Target, the thiol-disulfide oxidoreductase ResA from Bacteroidota: MALMYLSNYGEKDSIDSFFAQAGKVVTSRGPIQKIIKQREALKLTAEGTMFSDFTIEDSAGQSVAFSEYIGKGKYVLVDFWASWCGPCKAELPNIREIYDKYNGEDFTVLGVAVWEKPEDTKKGIEELGIIWPCIINAQSIPTDIYGINGIPHIILFGPDGTIVARGLRGEAMKAKVAEVLGR

Starting minibinder: MSEEEFYVEAEAILRELYLERYGELDEDRIERLLRRSNSAFSYYNPPEGEDPAASRRRLRKARAFLRRFLSAQ

This is the structural model for those sequences.
Amino acid sequence: MALMYLSNYGEKDSIDSFFAQAGKVVTSRGPIQKIIKQREALKLTAEGTMFSDFTIEDSAGQSVAFSEYIGKGKYVLVDFWASWCGPCKAELPNIREIYDKYNGEDFTVLGVAVWEKPEDTKKGIEELGIIWPCIINAQSIPTDIYGINGIPHIILFGPDGTIVARGLRGEAMKAKVAEVLGR
Amino acid sequence: MSEEEFYVEAEAILRELYLERYGELDEDRIERLLRRSNSAFSYYNPPEGEDPAASRRRLRKARAFLRRFLSAQ
């Protein structure tokens, strides 16, 4: 709609001017380059592919790699979230139910807090009663790699690091976890 | 429409409304706003195979939401 509107209303100069204005920000890339970049990220991290690793330096200067948690012989349900995100908070009871039921030798949960200052994340973890490990201060690093443009986004990783399912939520999420664990 | 097409259109709507309200585009602020508005849409993603009339209704609702969202900023 809006792109069609711009095409119909704006001639080439108007569209080029709009994208030039949009492309002046930090990345220097227009909205079309964002789409191409996201499509590439989604292709590289599609279900059935191997996880993509990343490393985060926390506020204390310590490094943590995603591969410290993924591909280590367990299924891992990963929640990309932030404490300011209402829908993320609404999903937590479902994730807690899964964690309480299945956390153990073949399954665990990992939080990855994104787009948020570490101090706000730490406060949110305490206030929301999050009891599973969380990578904090990840900002845009994993969201760029996994093509995530909104949260919550929940991905199930297999024991060898294979991406089993993406975009999980609610009852479908509970069903998928039960399925892969044979329960 | 696809989920990707929805978020492309939703971003275009937000930019249009932002320009209408503020007279210019602040790309850093728009990026931060998009993170929040996209996340607010996360329970309203279009289903696969959505017909064109349903897609138009979805975009009309998204515009109404984004207008309220911006006025609350």
């Amino acid at each position: 709609m809006a792109l069609m509107y711009l095409s119909n209303y704006g001639e080439k100069d108007s569209i080029d001017s709009f994208f030039a204005q949009a492309g002046k920000v930090v990345t220097s890339r227009g909205p079309i380059q964002k789409i191409i970049k996201q499509r590439e990220a989604l292709k590289l991290t599609a279900e059935g592919t191997m996880f993509s690793d990343f490393t985060i330096e926390d506020s204390a200067g310590q490094s943590v790699a995603f591969s410290e948690y993924i591909g280590k012989g367990k299924y891992v349900l990963v929640d990309f979230w932030a404490s300011w995100c209402g829908p993320c908070k609404a999903e937590l009871p479902n994730i807690r139910e899964i964690y309480d039921k299945y956390n153990g030798e073949d399954f665990t949960v990992l939080g990855v807090a994104v787009w948020e200052k570490p101090e706000d994340t730490k406060k949110g973890i305490e206030e929301l009663g999050i009891i599973w490990p969380c990578i904090i201060n990840a900002q845009s690093i994993p969201t760029d790699i996994y093509g995530i443009n909104g949260i919550p986004h929940i991905i199930l990783f297999g024991p060898d690091g294979t991406i089993v399912a993406r975009g999980l939520r609610g009852e479908a999420m509970k069903a998928k976890v039960a399925e892969v664990l044979g329960r | 429409m696809s989920e990707e097409e929805f978020y492309v259109e939703a971003e275009a709507i937000l930019r249009e409304l932002y320009l209408e309200r503020y007279g210019e585009l602040d790309e850093d602020r728009i990026e931060r706003l998009l993170r929040r508005s996209n996340s607010a849409f996360s329970y309203y993603n279009p289903p696969e195979g959505e017909d064109p009339a349903a897609s138009r209704r979805r975009l009309r609702k998204a515009r109404a939401f984004l207008r309220r969202f911006l006025s609350a900023q």

All structures and outcomes described here reflect a computational prediction of the interface, and none was measured in a laboratory.

## Round 1

With D28N and Y43M in the starting binder, computed binding went down sharply. Binder Asp28 had made no lasting contact with the target, whereas Tyr43, also in helix 2, had rested against target Pro87. The variant could not be placed reliably, so its contacts were unknown. A flexible methionine may have been a poor substitute for an aromatic ring against proline.

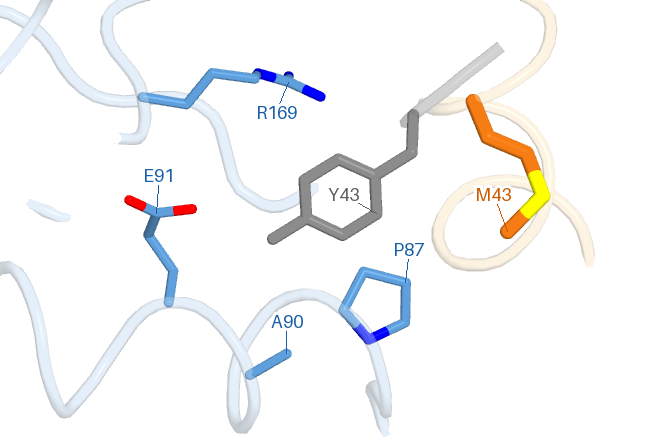
Y43M overlaid on the earlier pose near target Pro87, Glu91 and Arg169, with the old side chain in gray, the new one in orange and target residues in blue. Dashes in these pictures mark polar contacts in a single prediction; the description keeps to bonds found in a majority of the models.

## Round 2

The swaps I13L and N38Y were strongly disfavored by the calculation. Binder Ile13, in helix 1, had no stable target partner, while Asn38, in helix 2, had hydrogen-bonded to the backbone of target Asn149. No dependable pose emerged to show whether the trouble lay at the interface or within the binder's own fold.

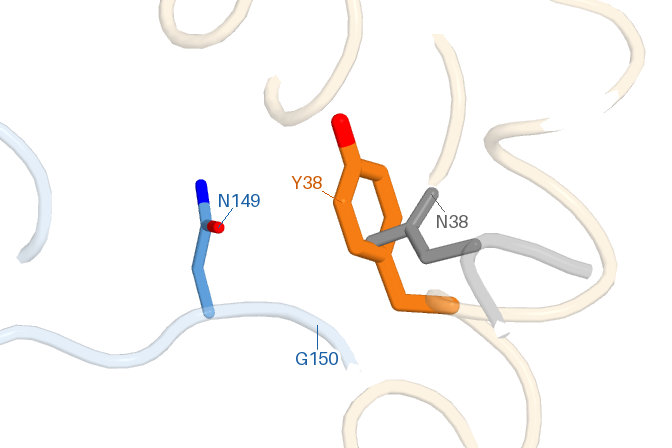
N38Y beside target Asn149 and Gly150.

## Round 3

A variant carrying E11I and R15M underperformed the starting design in silico by a wide margin. In binder helix 1, Glu11 had formed a salt bridge with target Lys34, and Arg15 had lain against target Phe18. The variant's position on the target was uncertain. Isoleucine cannot pair with a lysine's charge, which offers one possible explanation, although the methionine may also have contributed.

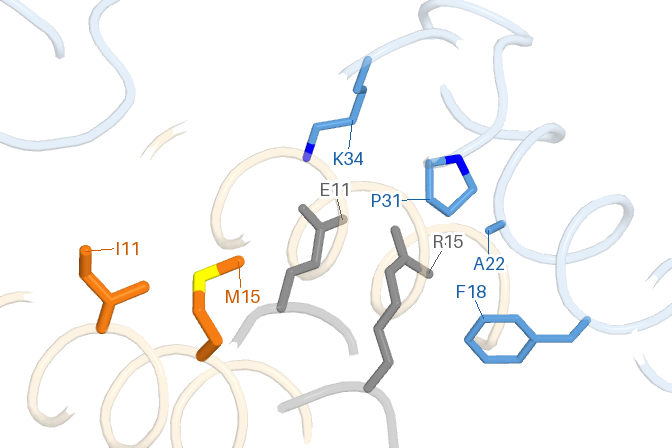
R15M and E11I overlaid on the earlier pose, with target Phe18, Ala22, Pro31 and Lys34.

## Round 4

With A10F and N38Y, computed binding went up, and both swaps were carried forward in the best design so far. Binder position 10, in helix 1, had no persistent target contact as either alanine or phenylalanine. At binder position 38, the asparagine's hydrogen bond to the backbone of target Asn149 gave way to tyrosine packing against target Asn149 and Gly150. Glycine leaves a loop's backbone accessible, which may suit a flat ring.

The binder also shifted on the target, and helix 1 gained contacts: Glu4 met target Gln38, Glu5 formed a salt bridge with target Arg39, and Tyr7 lay against target Asn149. Because N38Y had fared so differently alongside I13L in round 2, the accompanying swap evidently mattered, and neither change could be credited alone.

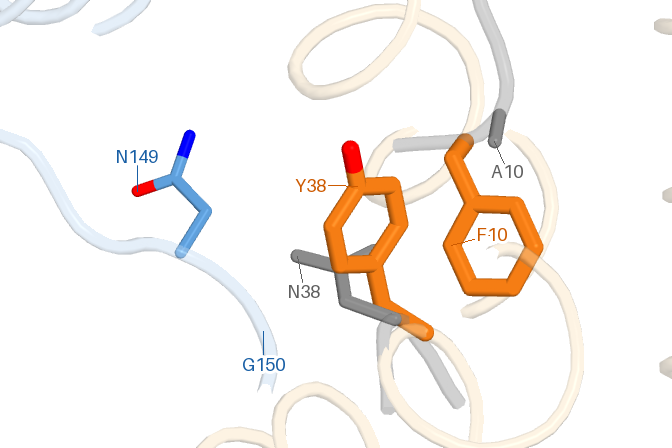
N38Y and A10F, shown with target Asn149 and Gly150.

## Round 5

Together, E4V, S39Q and A40Y were predicted to be highly damaging to the round 4 design. Binder Glu4 had packed against target Ile35, Gln38, Arg39 and Leu42. In helix 2, Ser39 had sat against target Gly150 and Ile151, hydrogen-bonding to the latter's backbone, while Ala40 had only grazed target Pro87. The variant had no well-defined pose. Larger side chains may have crowded helix 2 away from the target, and valine lacked glutamate's reach and charge.

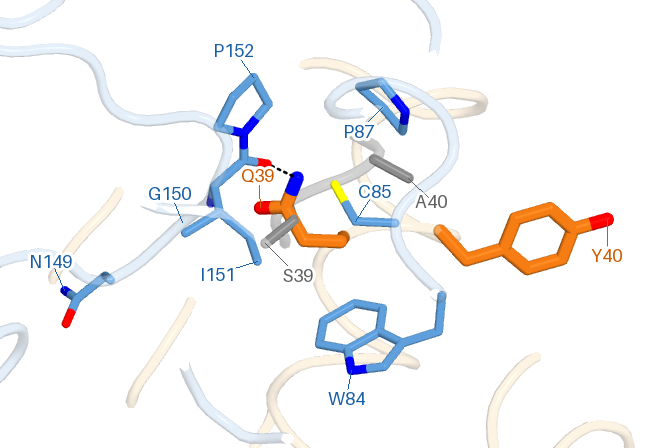
S39Q and A40Y among target residues including Trp84, Pro87, Gly150 and Ile151.

## Round 6

The calculation heavily disfavored E9F with R36Q. Binder Glu9, in helix 1, had not engaged the target consistently, but Arg36, in helix 2, had leaned on target Trp84. Arginine's flat, charged end generally suits an aromatic surface, and glutamine may have covered it less well. Without a trustworthy model of the new complex, an effect of the added phenylalanine could not be excluded.

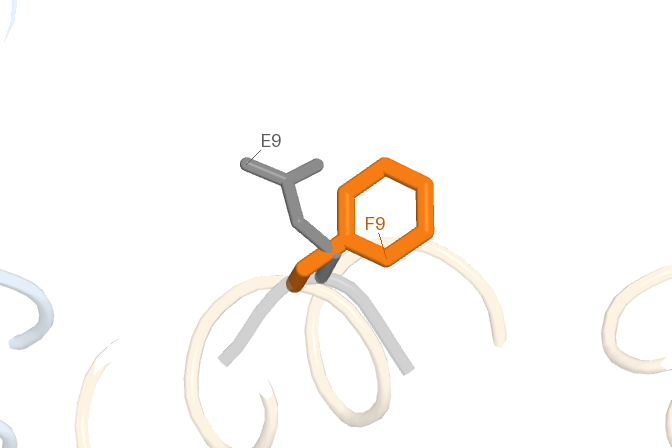
E9F overlaid on the earlier pose, with no target residue near enough to be drawn.

## Round 7

Computed binding went down steeply after E11G and S39Y. The swaps removed the binder carboxylate that had paired with target Lys34 and the serine that had bonded to the backbone of target Ile151. No replacement contacts could be assigned. Glycine tends to loosen helices, and tyrosine was plausibly too large for a site so close to the target's main chain.

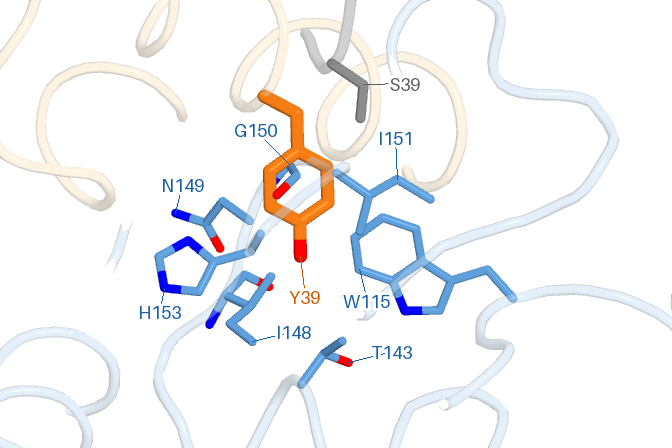
S39Y overlaid on the earlier pose near target Trp115, Gly150, Ile151 and His153.

## Round 8

The Y38T and Y43E variant greatly underperformed the best design so far in silico. Binder Tyr38 had covered target Asn149 and Gly150. Binder Tyr43 had nestled against target Pro87, Pro152 and Arg169, hydrogen-bonding to target Glu91 and, through its own backbone, to Arg169. The new complex was poorly defined. Losing both rings probably cost packing surface, and the new glutamate may have been repelled by target Glu91.

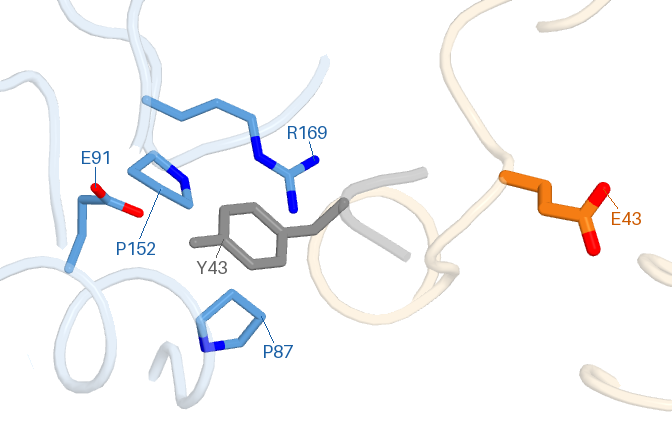
Y43E overlaid on the earlier pose, with target Pro87, Glu91, Pro152 and Arg169.

## Round 9

Combining E4S, E11Q and Y38N was predicted to be severely damaging. Binder Glu4 had stretched along the target helix bearing Arg39, Glu11 had paired with target Lys34, and Tyr38 had lain over target Asn149 and Gly150. No reliable arrangement was found for the variant. Since Asn38 had been compatible with a defined pose in the starting design, neutralizing the acidic positions of helix 1 likely contributed.

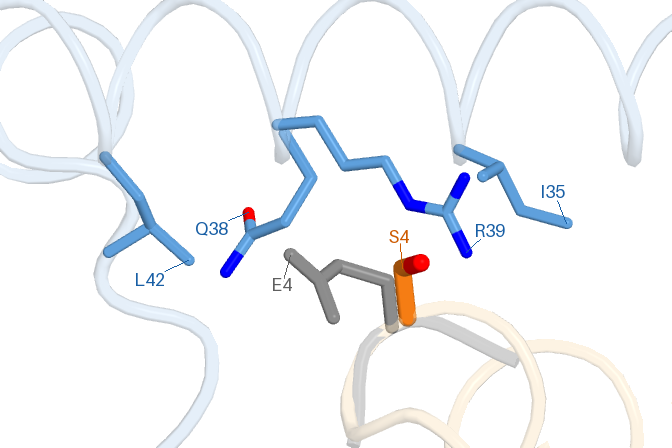
E4S overlaid on the earlier pose beside target Ile35, Gln38, Arg39 and Leu42.

## Round 10

S2N and E4D sent computed binding far down. Binder Ser2, in the loop before helix 1, had hydrogen-bonded to target Arg39, and Glu4 had packed against that arginine and its helical neighbors. The variant's contacts could not be established. Aspartate keeps the negative charge but is shorter, so reach may have mattered at position 4, unless the change at position 2 was responsible.

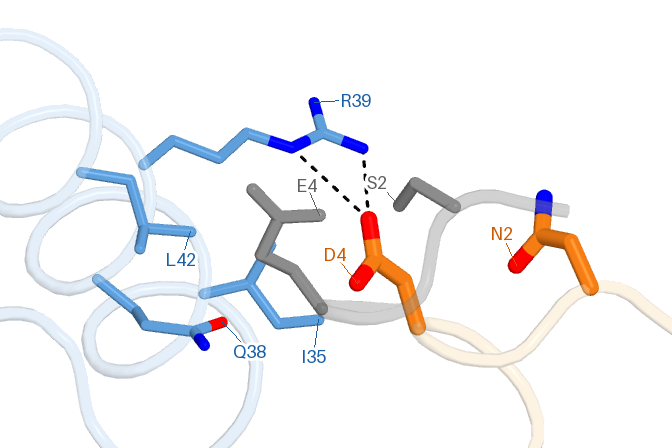
E4D and S2N with target Ile35, Gln38, Arg39 and Leu42.

## Round 11

The helix 2 swaps R35L, R36I and Y43Q were strongly disfavored by the calculation. Binder Arg35 and Arg36 had rested on target Trp115 and Trp84, respectively, and Tyr43 had occupied the site around target Pro87. The prediction left the variant's placement unresolved. Branched aliphatic side chains may have matched the flat tryptophans poorly, and glutamine offered hydrogen bonding without a ring's packing surface.

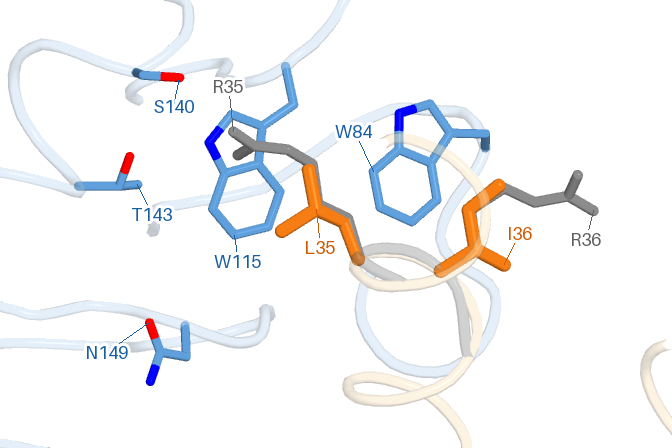
R35L and R36I overlaid on the earlier pose near target Trp84, Trp115 and Asn149.

## Round 12

With E11N, Y38E and Y43L, the binder underperformed badly in silico. It gave up the salt bridge to target Lys34, the ring over target Asn149 and Gly150, and the hydroxyl-bearing ring near target Pro87 and Glu91. No credible pose remained. Leucine is hydrophobic but cannot hydrogen-bond through its side chain, one of several plausible costs that this combination could not separate.

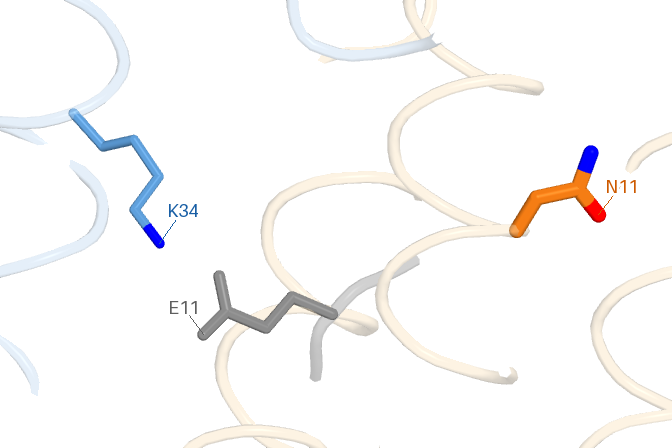
E11N overlaid on the earlier pose opposite target Lys34.

## Round 13

V8A paired with A40E was predicted to be very damaging. Binder Val8, in helix 1, had made hydrophobic contact with target Pro31 and Ile35, whereas Ala40 had merely brushed target Pro87. Alanine at position 8 may have left that nonpolar patch underfilled. The variant lacked a reliable pose, however, and this round alone could not distinguish that loss from the added charge at position 40.

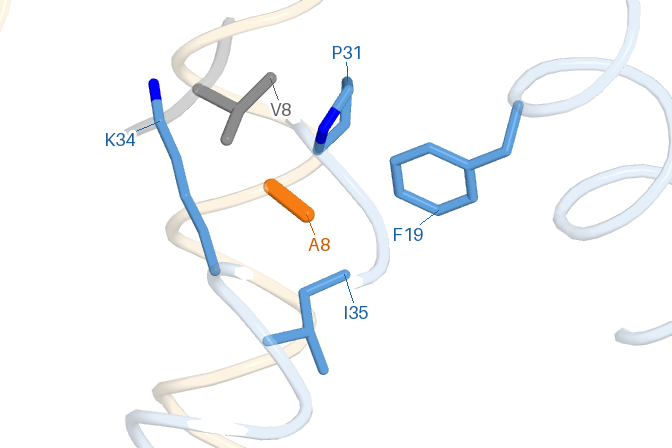
V8A facing target Phe19, Pro31, Lys34 and Ile35.

## Round 14

Following Y7F and S39A, computed binding went down a long way. Binder Tyr7 had contacted target Asn149, and Ser39 had hydrogen-bonded to the backbone of target Ile151. Each swap removed only a hydroxyl group, yet the binder could no longer be positioned with any certainty. Loss of the serine's hydrogen bond was a reasonable explanation, suggesting that small size alone was insufficient there, but the tyrosine hydroxyl was not tested separately.

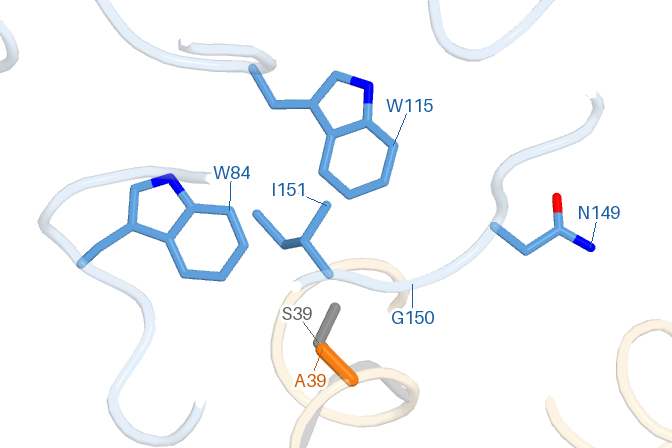
S39A overlaid on the earlier pose near target Trp84, Asn149, Gly150 and Ile151.

## Round 15

The calculation strongly disfavored the combination of S2P, E4K and S39H. Binder Ser2 and Glu4 had both engaged target Arg39, while Ser39 had fitted closely against target Gly150 and Ile151. With no dependable structure for the variant, the reasons could only be inferred. Proline lacks serine's hydrogen-bond donors, lysine would bring a like charge toward the arginine, and histidine may have been too bulky for the target loop.

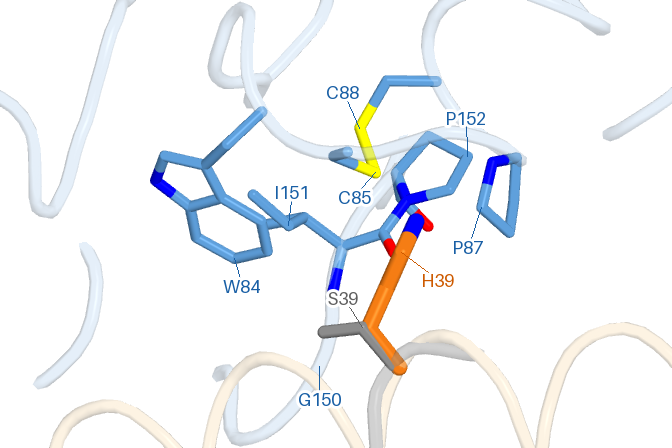
S39H overlaid on the earlier pose among target Trp84, Cys85, Cys88, Gly150 and Ile151.

## Round 16

A variant with R35T, R36I and A40F underperformed the best design so far in silico by a large margin. The binder's arginines had lain against target Trp115 and Trp84, and Ala40 had been at the edge of target Pro87. The new contacts were indeterminate. Threonine and isoleucine branch close to the backbone and may have destabilized helix 2 or covered the tryptophans poorly, while phenylalanine may have lacked room.

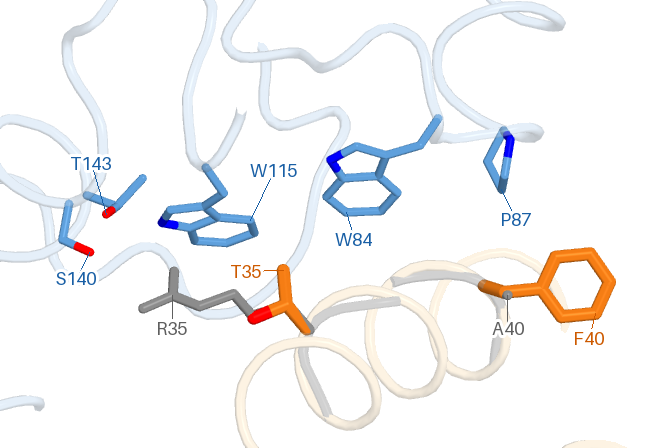
R35T and A40F overlaid on the earlier pose, with target Trp84, Pro87 and Trp115.

## Round 17

Y38R and Y43R were predicted to be deeply damaging, leaving the round 4 variant as the best design so far. The binder's tyrosines had covered target Asn149 and Gly150 and the site formed by target Pro87, Pro152 and Arg169. The arginine variant yielded no convincing pose. Although binder Arg43 might in principle have paired with target Glu91, repulsion from target Arg169 and the loss of both rings may have outweighed any such benefit.

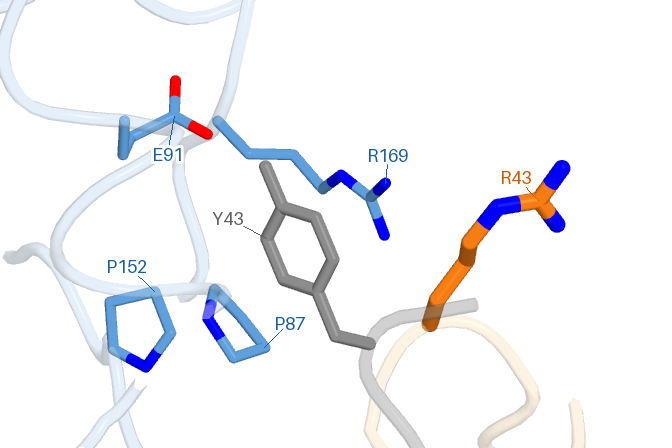
Y43R overlaid on the earlier pose beside target Pro87, Glu91, Pro152 and Arg169.

## Round 18

A variant with R35H, A40E and K61A far outperformed the best design so far in silico, and all three swaps were kept. Where binder Arg35 had contacted target Trp115, His35 packed against both Trp84 and Trp115. Binder Glu40, like the alanine before it, only skimmed target Pro87, and position 61, in helix 3, had no sustained target contact before or after.

The fit of a compact aromatic ring against the tryptophans was the most visible explanation, but no variant isolated it, and the contacts did not reveal what the other swaps contributed. The acceptance of Glu40 here also pointed to V8A as the likelier cause of the loss in round 13.

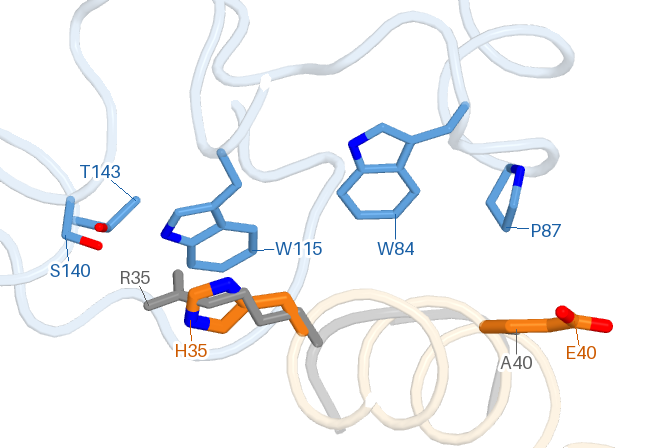
R35H and A40E with target Trp84, Pro87 and Trp115.

## Overall best design and target preferences

The round 18 variant ranked highest in the series. It carried A10F, R35H, N38Y, A40E and K61A, had a confidently predicted interface, and greatly outperformed the starting design in silico.

Final sequence: MSEEEFYVEFEAILRELYLERYGELDEDRIERLLHRSYSEFSYYNPPEGEDPAASRRRLRAARAFLRRFLSAQ

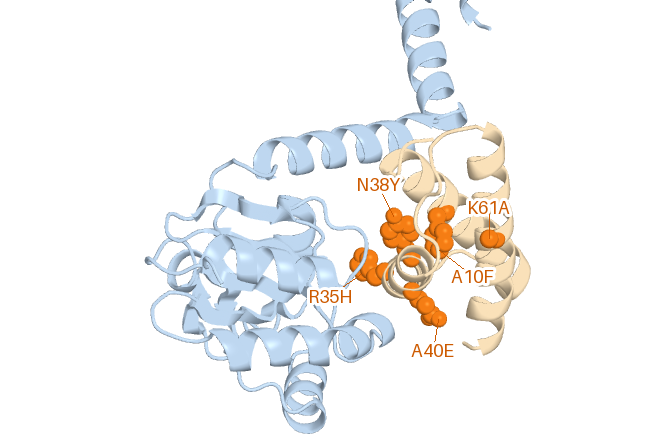
The whole final complex, with the target in pale blue, the binder in pale orange and side chains that differ from the start as orange spheres.

On binder helix 1, the predictions favored acidic side chains around a hydrophobic center. Glu4 and Glu5 paired with target Arg39, Glu11 paired with target Lys34, and Val8 covered target Pro31 and Ile35. Binder Ser2 added a hydrogen bond to target Arg39, and Tyr7 packed against target Asn149.

On binder helix 2, they favored flat side chains around a small hydrogen-bonding residue. His35 met target Trp84 and Trp115, Arg36 leaned on target Trp84, and Tyr38 lay over target Asn149 and Gly150, with Ser39 bonded to the backbone of target Ile151. Binder Tyr43 combined packing against target Pro87, Pro152 and Arg169 with a hydrogen bond to target Glu91, and binder Tyr44 joined it on that first proline.

The predictions disfavored variants that neutralized, shortened or reversed the charge of the binder's contacting glutamates, trimmed Val8, put branched side chains at positions 35 and 36, enlarged Ser39 or removed its hydroxyl, or replaced Tyr38 or Tyr43 with nonaromatic residues. Because every round combined swaps, these preferences were better supported as a pattern than as rules for single positions.